The target is the ribonuclease VapC from Pseudomonadota.

Target sequence: MNVLVDTSVWVGHFKQRNERLVALLEAGLVVCHPYVVVEIACGTPPGWQSIIEMLAELESVPVAAPDELRALIERRALFGRGCGFVDVSLLASALLKDQTRIWTLDKRLEAVAAELDRAYRPALQS

Starting binder sequence: LKEELEEIIERALKAIREGDYEKLVELVDKLRKIIEEADEDEIDPEFYILFELLINYLRKHGLIEEYRRVARR

In silico complex, binder last:
Amino acid sequence: MNVLVDTSVWVGHFKQRNERLVALLEAGLVVCHPYVVVEIACGTPPGWQSIIEMLAELESVPVAAPDELRALIERRALFGRGCGFVDVSLLASALLKDQTRIWTLDKRLEAVAAELDRAYRPALQS
Amino acid sequence: LKEELEEIIERALKAIREGDYEKLVELVDKLRKIIEEADEDEIDPEFYILFELLINYLRKHGLIEEYRRVARR
Repeated sequence: MNVLVDTSVWVGHFKQRNERLVALLEAGLVVCHPYVVVEIACGTPPGWQSIIEMLAELESVPVAAPDELRALIERRALFGRGCGFVDVSLLASALLKDQTRIWTLDKRLEAVAAELDRAYRPALQS
Repeated sequence: LKEELEEIIERALKAIREGDYEKLVELVDKLRKIIEEADEDEIDPEFYILFELLINYLRKHGLIEEYRRVARR
């Protein structure tokens, strides 16, 4: 199984250690979307370049073309759900790559991913 | 402690850019020792991720066995 980690989870970890994210990295289960790397780079203050450089070395996911994203939005009725461009791109990538689930702190994206059977929900309890 | 970890990371990234893989392996082992010996509260969260990302880099570039040999010393 692969865990596609959204920007919200990465940023959250840098504020307060997320033991689950560290464990998934140790297990080699984390995959990274190229657009997530770009989002982190756009919002990251100086000194985060080390993390961005190393995130680009993680296993990547297929990136859907714009016409594929529009087809997905229509087919799955994603219009008006509060999902932006990057969110729909993550959903598409999780559908294209076998055994891939999205881990996000964004409740809207999580709900849509769960409807598609592509949400990763870490086991927070024993 | 933080200043030491930041210096090691910067040197590791420089070693990557220069292709100095012998130095890279030594720096990653040094980073591991500091992380393993420190209390959980002493290490900022980013260093755990950076360590795991550096291990992934070593694996990807065929350096993991050299790293293990150095780490056993």

All structures and effects described here come from computational prediction, and none has been confirmed by experiment.

The first step is E40P, in a binder loop where Glu40 rests against the target's Arg17 and forms a salt bridge with it, while also lying near the like-charged Glu19 of the target. The mutation is predicted to boost binding, and this design becomes the reference. Pro40 only grazes Arg17, and the binder's Glu46 picks up a contact with the target's Pro46. Relief of the repulsion from Glu19, or a stiffer loop, may outweigh the lost salt bridge.

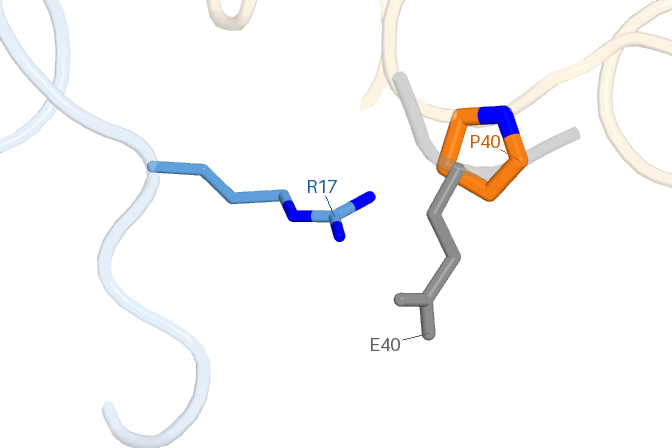
E40P beside the target's Arg17, with the old side chain in gray, the new one in orange and target residues in blue. Throughout, dashed lines are the polar contacts of just the one model drawn; some don't hold up in repeat predictions, and the text doesn't count them.

Y57K replaces a tyrosine on the binder's third helix that lies against the target's Met54 and Glu57. Predicted affinity falls sharply, and the reference keeps Tyr57. The model finds no reliable placement for the variant, so there are no new contacts to read. Lysine could in principle pair with Glu57, but the result suggests that the broad ring covering Met54 is worth more than a complementary charge.

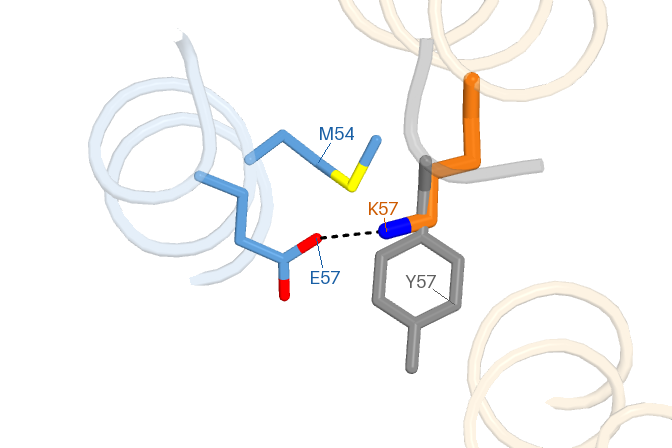
Y57K with the target's Met54 and Glu57.

On the binder's first helix, R17N changes an arginine that forms a salt bridge with the target's Glu53. By the model, the variant is less likely to bind, and it is set aside. Asn17 makes no lasting contact with the target. The binder's Leu13 also loses touch with Glu53, its Ile16 with the target's Met54, and its Glu46 with the target's Pro46. A short, neutral side chain cannot replace the ion pair, which probably helps hold this helix against the target.

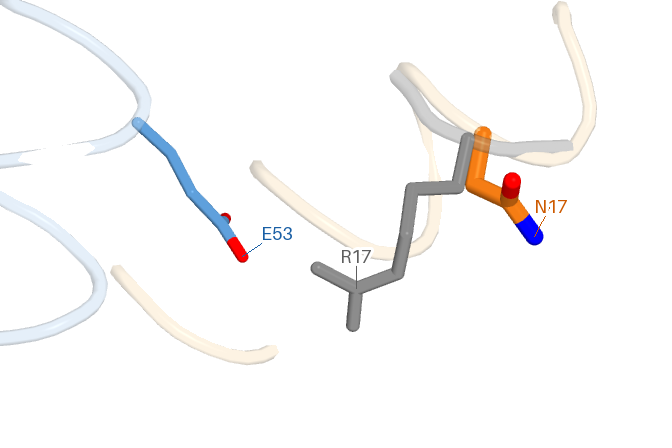
R17N with the target's Glu53.

Next comes P45F, near the start of the third helix. In the reference, the binder's Pro45 makes a backbone hydrogen bond to the target's His13 and sits against His13, Phe14 and Arg17. The change is computed to be favorable and is carried forward.

The binder shifts on the target, leaving Phe45 against Phe14 and Arg17 without the hydrogen bond. The binder's Ile49 trades the target's Trp10 for Phe14, Trp48 and Ile51, while its Glu46 leaves the target's Pro46 and its Tyr48 leaves the target's Arg17. With so much moving, the gain need not come from the new ring. Removing proline may simply let the helix settle better into this hydrophobic patch.

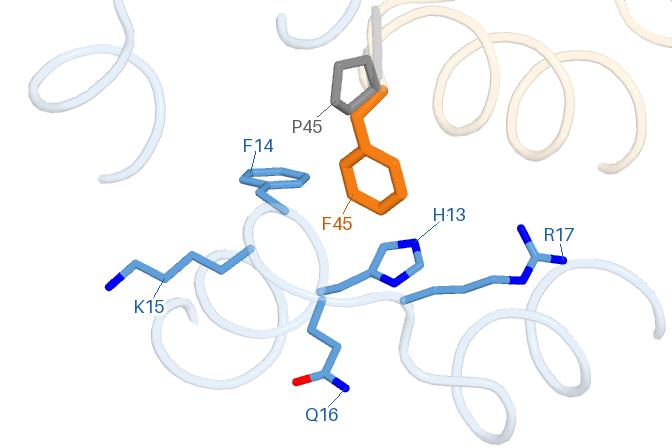
P45F, with the old binder laid onto the new pose, beside the target's His13, Phe14, Lys15, Gln16 and Arg17.

E46K reverses the charge of the neighboring binder residue, a glutamate that now leans on the target's Trp48. This is predicted to improve binding, so Lys46 joins the reference. The lysine keeps the Trp48 contact and adds a hydrogen bond to the backbone of the target's Gly47. That bond is a plausible source of the gain, since lysine can donate to a backbone carbonyl and a charged glutamate cannot.

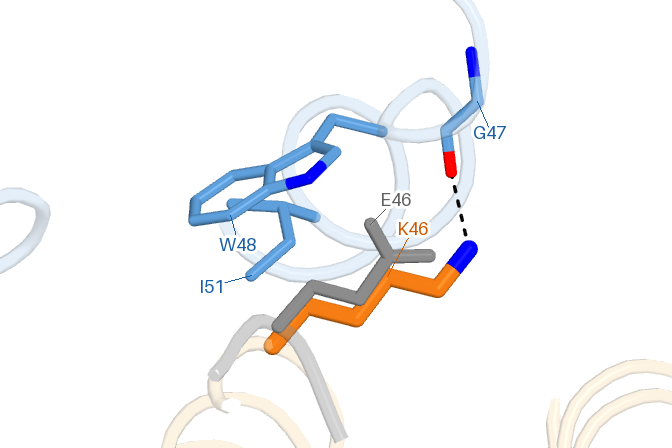
E46K with the target's Gly47, Trp48 and Ile51.

At the same position, K46T substitutes threonine for the lysine that touches the target's Trp48 and bonds to its Gly47. Predicted affinity falls, and Lys46 stays. Thr46 contacts Trp48 and Ile51 of the target but makes no bond to Gly47. Elsewhere, the binder's Phe45 moves from the target's Arg17 to Trp48, its Ile49 loses Trp48, and its Asn56 loses the target's Gly28. Glutamate, lysine and threonine all touch the tryptophan, so the long reach to the backbone is probably what sets lysine apart.

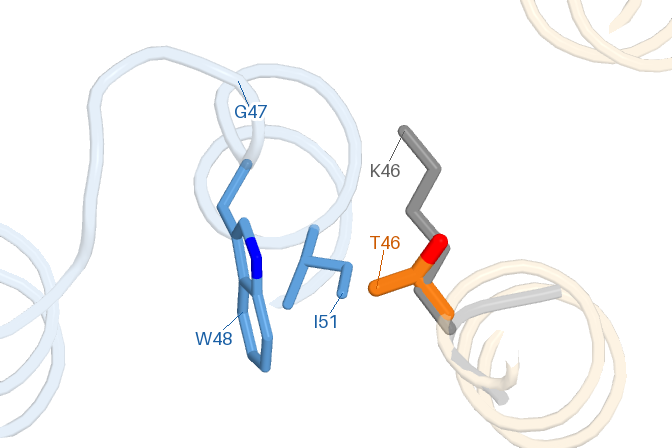
K46T with the target's Gly47, Trp48 and Ile51.

L13Y concerns a first-helix leucine that nestles against the target's Ser50, Glu53 and Met54. The model makes this variant far less likely to bind, and the reference is unchanged. Tyr13 keeps the same partners and even adds a hydrogen bond to the backbone of Ser50. However, the binder's Arg17 loses its salt bridge with Glu53, and its Ile16 loses contact with the target's Glu57. The larger ring seems to push the helix out of position, at a cost the new bond does not repay.

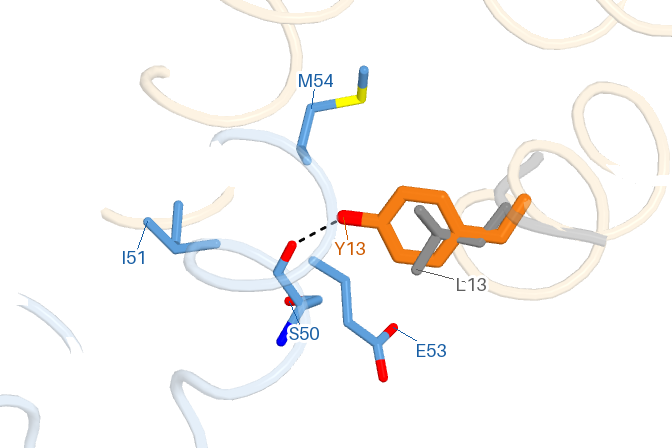
L13Y with the target's Ser50, Ile51, Glu53 and Met54.

In L53N, the binder residue being replaced is a leucine surrounded by the target's Trp10, Ile51, Met54, Leu55 and Leu58. The mutation is predicted to impair binding severely and is not kept. No trustworthy arrangement of the complex emerges. Asparagine is close to leucine in size, so the likely problem is polarity: its amide would have to shed water and enter an oily pocket with little to hydrogen bond to.

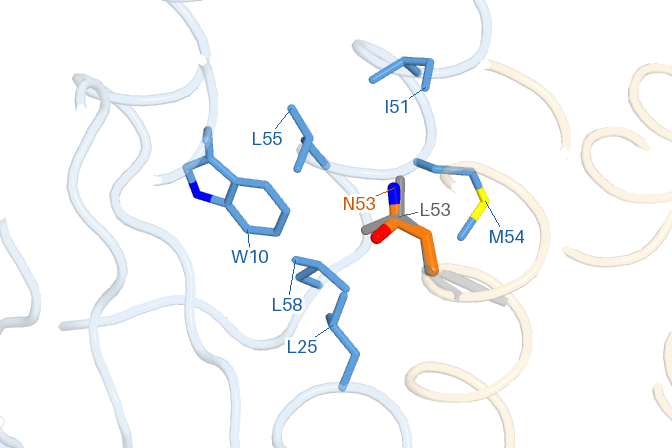
L53N, with the variant laid onto the earlier design's pose, among the target's Trp10, Leu25, Ile51, Met54, Leu55 and Leu58.

R59H lies farther along the third helix, where the binder's Arg59 hydrogen bonds to the backbone of the target's Glu26 and touches Ala27 and Gly28. Predicted affinity rises, and the variant becomes the reference. His59 makes the same contacts as the arginine, and the differences appear nearby. The binder's Asn56 gains hydrogen bonds to the backbone of the target's Leu29 and Val30 and settles against Val30, while its Leu53 loses the target's Leu58. The more compact histidine may let this end of the helix sit closer to the target's loop.

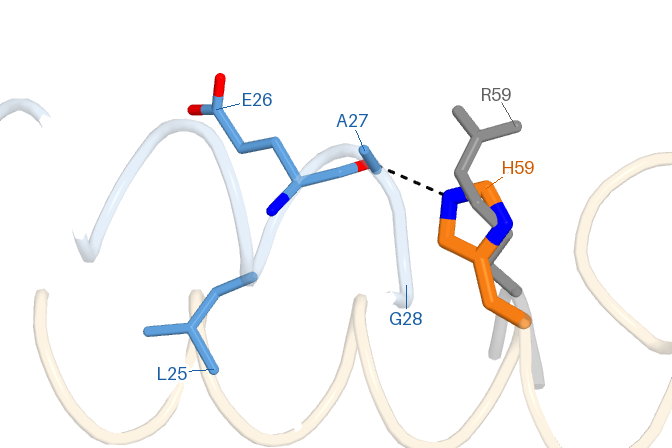
R59H with the target's Leu25, Glu26, Ala27 and Gly28.

D41E lengthens an acidic residue in a binder loop that has no consistent contact with the target. Predicted binding is essentially unchanged, and the reference retains Asp41. Glu41 does not engage the target either, as might be expected when the charge stays the same and the side chain grows only a little.

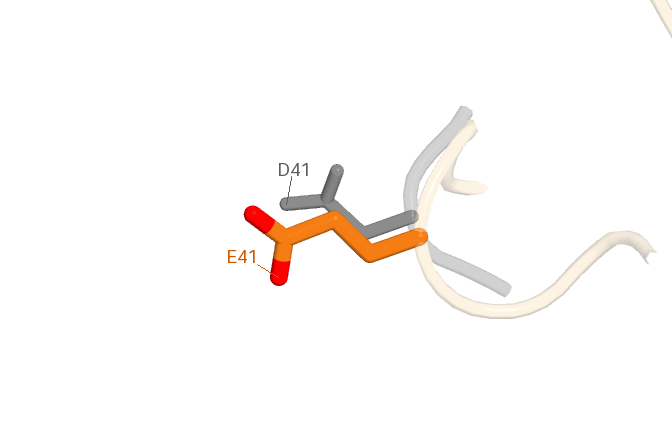
D41E, with no target residue close enough to be drawn.

F45A strips away the binder's ring that lies against the target's Phe14 and Arg17. The mutation is computed to be neutral, and Phe45 remains. Ala45 has no stable contact with the target, so the ring's packing appears dispensable. Since alanine does about as well as phenylalanine, the earlier gain from P45F more likely came from losing proline and the accompanying shift in pose.

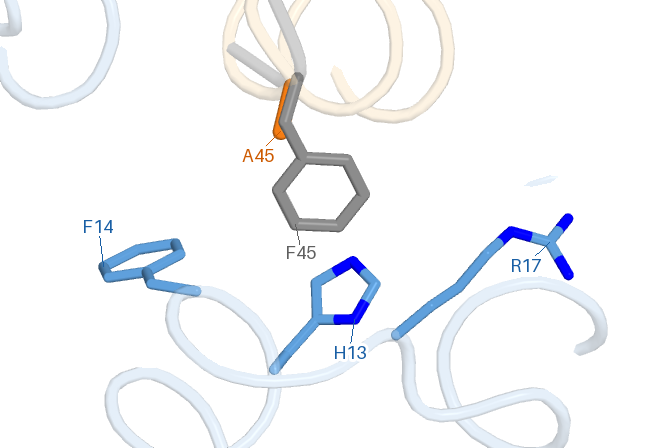
F45A with the target's His13, Phe14 and Arg17.

With L50M, methionine takes the place of a binder leucine that contacts the target's Ser50, Ile51 and Met54. By the model, the variant is about as likely to bind as the reference, which keeps Leu50. Met50 touches the same residues, and the binder's Phe45 gains a contact with the target's His13. This spot seems to accept either hydrophobic side chain, whether branched or straight.

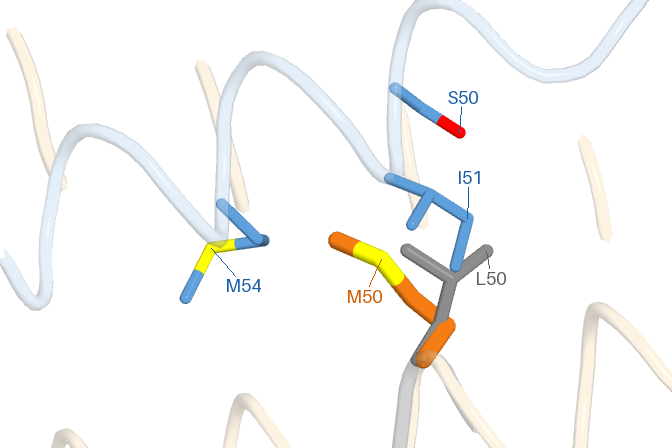
L50M with the target's Ser50, Ile51 and Met54.

R17K returns to the binder's arginine that pairs with the target's Glu53. Predicted affinity holds steady, and the mutation is not adopted. Lys17 preserves the salt bridge. Taken with the loss seen for asparagine, this suggests that the position needs a positive charge on a long side chain, which either basic residue can supply.

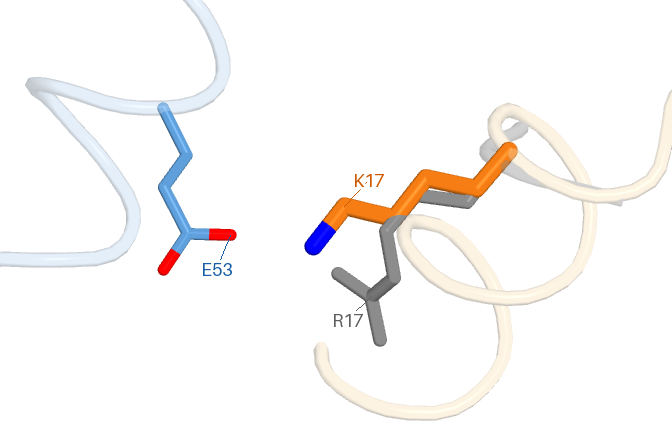
R17K with the target's Glu53.

L1S alters the binder's N-terminal leucine, which makes no persistent contact with the target. No real effect on binding is predicted, and Leu1 stays. Ser1 is likewise out of contact, so the switch from hydrophobic to polar probably goes unnoticed at the interface.

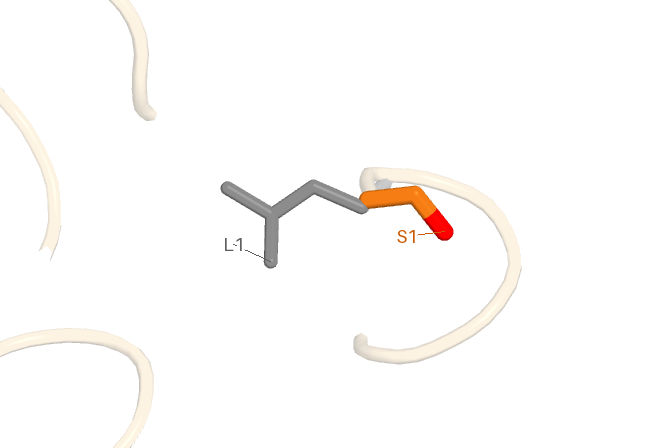
L1S, with no target residue near enough to be shown.

I16V trims a first-helix isoleucine that touches the target's Met54 and Glu57. The change is computed to make little difference, leaving Ile16 in the reference. Val16 still reaches Glu57 but not Met54. The binder's Leu50 also loses Met54, while its Phe45 gains the target's His13. Other binder side chains still cover the methionine, which may be why these losses are tolerated.

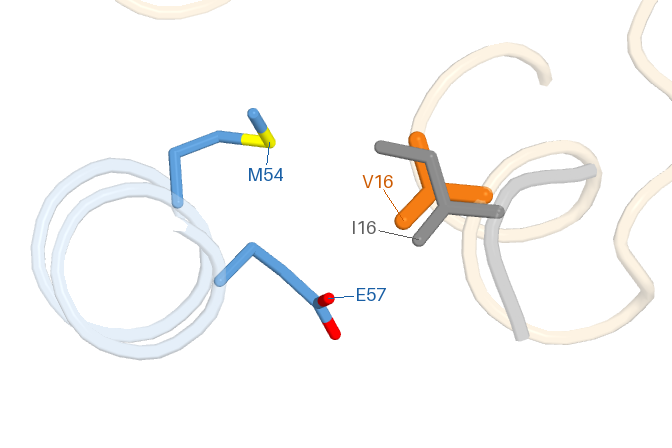
I16V with the target's Met54 and Glu57.

Y48R places a positive charge on the third helix, at a binder tyrosine that has no regular contact with the target in the current pose. Predicted affinity stays about level, and the reference keeps Tyr48. Arg48 finds no partner on the target, so the added charge apparently has nothing to contribute.

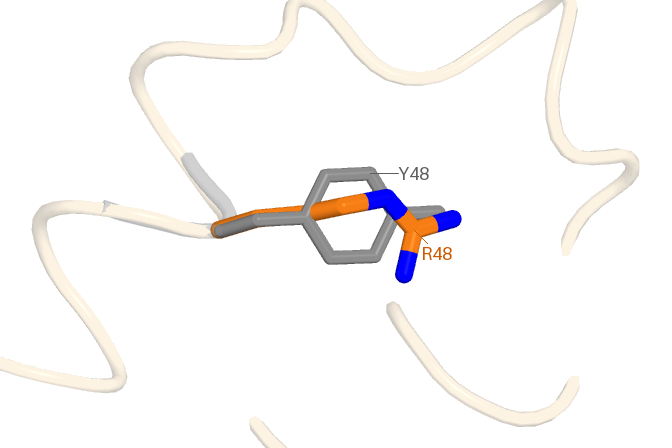
Y48R, with no target residue within drawing range.

The best design overall is the reference reached with R59H, which carries E40P/P45F/E46K/R59H. It is predicted to bind far better than the starting design, and its interface is modelled with confidence.

Final binder sequence: LKEELEEIIERALKAIREGDYEKLVELVDKLRKIIEEADPDEIDFKFYILFELLINYLHKHGLIEEYRRVARR

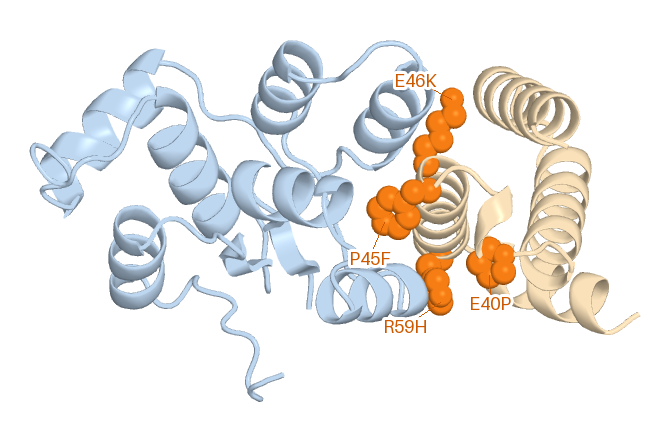
The whole final complex, with the target in pale blue, the binder in pale orange and the side chains that differ from the start as orange spheres.

The predictions favor a binder that lays hydrophobic side chains over the target's Ile51, Met54, Leu55 and Leu58 and the nearby aromatics Trp10, Phe14 and Trp48. On the binder, Leu53 in the pocket, Tyr57 across Met54 and Leu13 beside Ser50 are the most sensitive of the positions tested. Leucine or methionine suits position 50, and isoleucine or valine suits position 16. The binder's Ile49 and Leu54 also line this surface, though neither is varied here.

Around that core, the model favors polar groups that reach a specific partner: arginine or lysine at binder position 17 for the target's Glu53, and lysine at 46 for the backbone of the target's Gly47. At the far end of the third helix it prefers histidine to arginine at 59, with the binder's Asn56, His59 and Lys60 bonding to the target's backbone between Glu26 and Val30. Proline is preferred to glutamate at binder position 40, whereas phenylalanine or alanine appears better than proline at 45.

The changes to avoid in the binder, by these predictions, are a polar residue at 53, lysine in place of the ring at 57, a bulky aromatic at 13, and short side chains that give up the polar links at 17 and 46. The substitutions tried at positions 1, 41 and 48, which stay clear of the target, offer no predicted gain.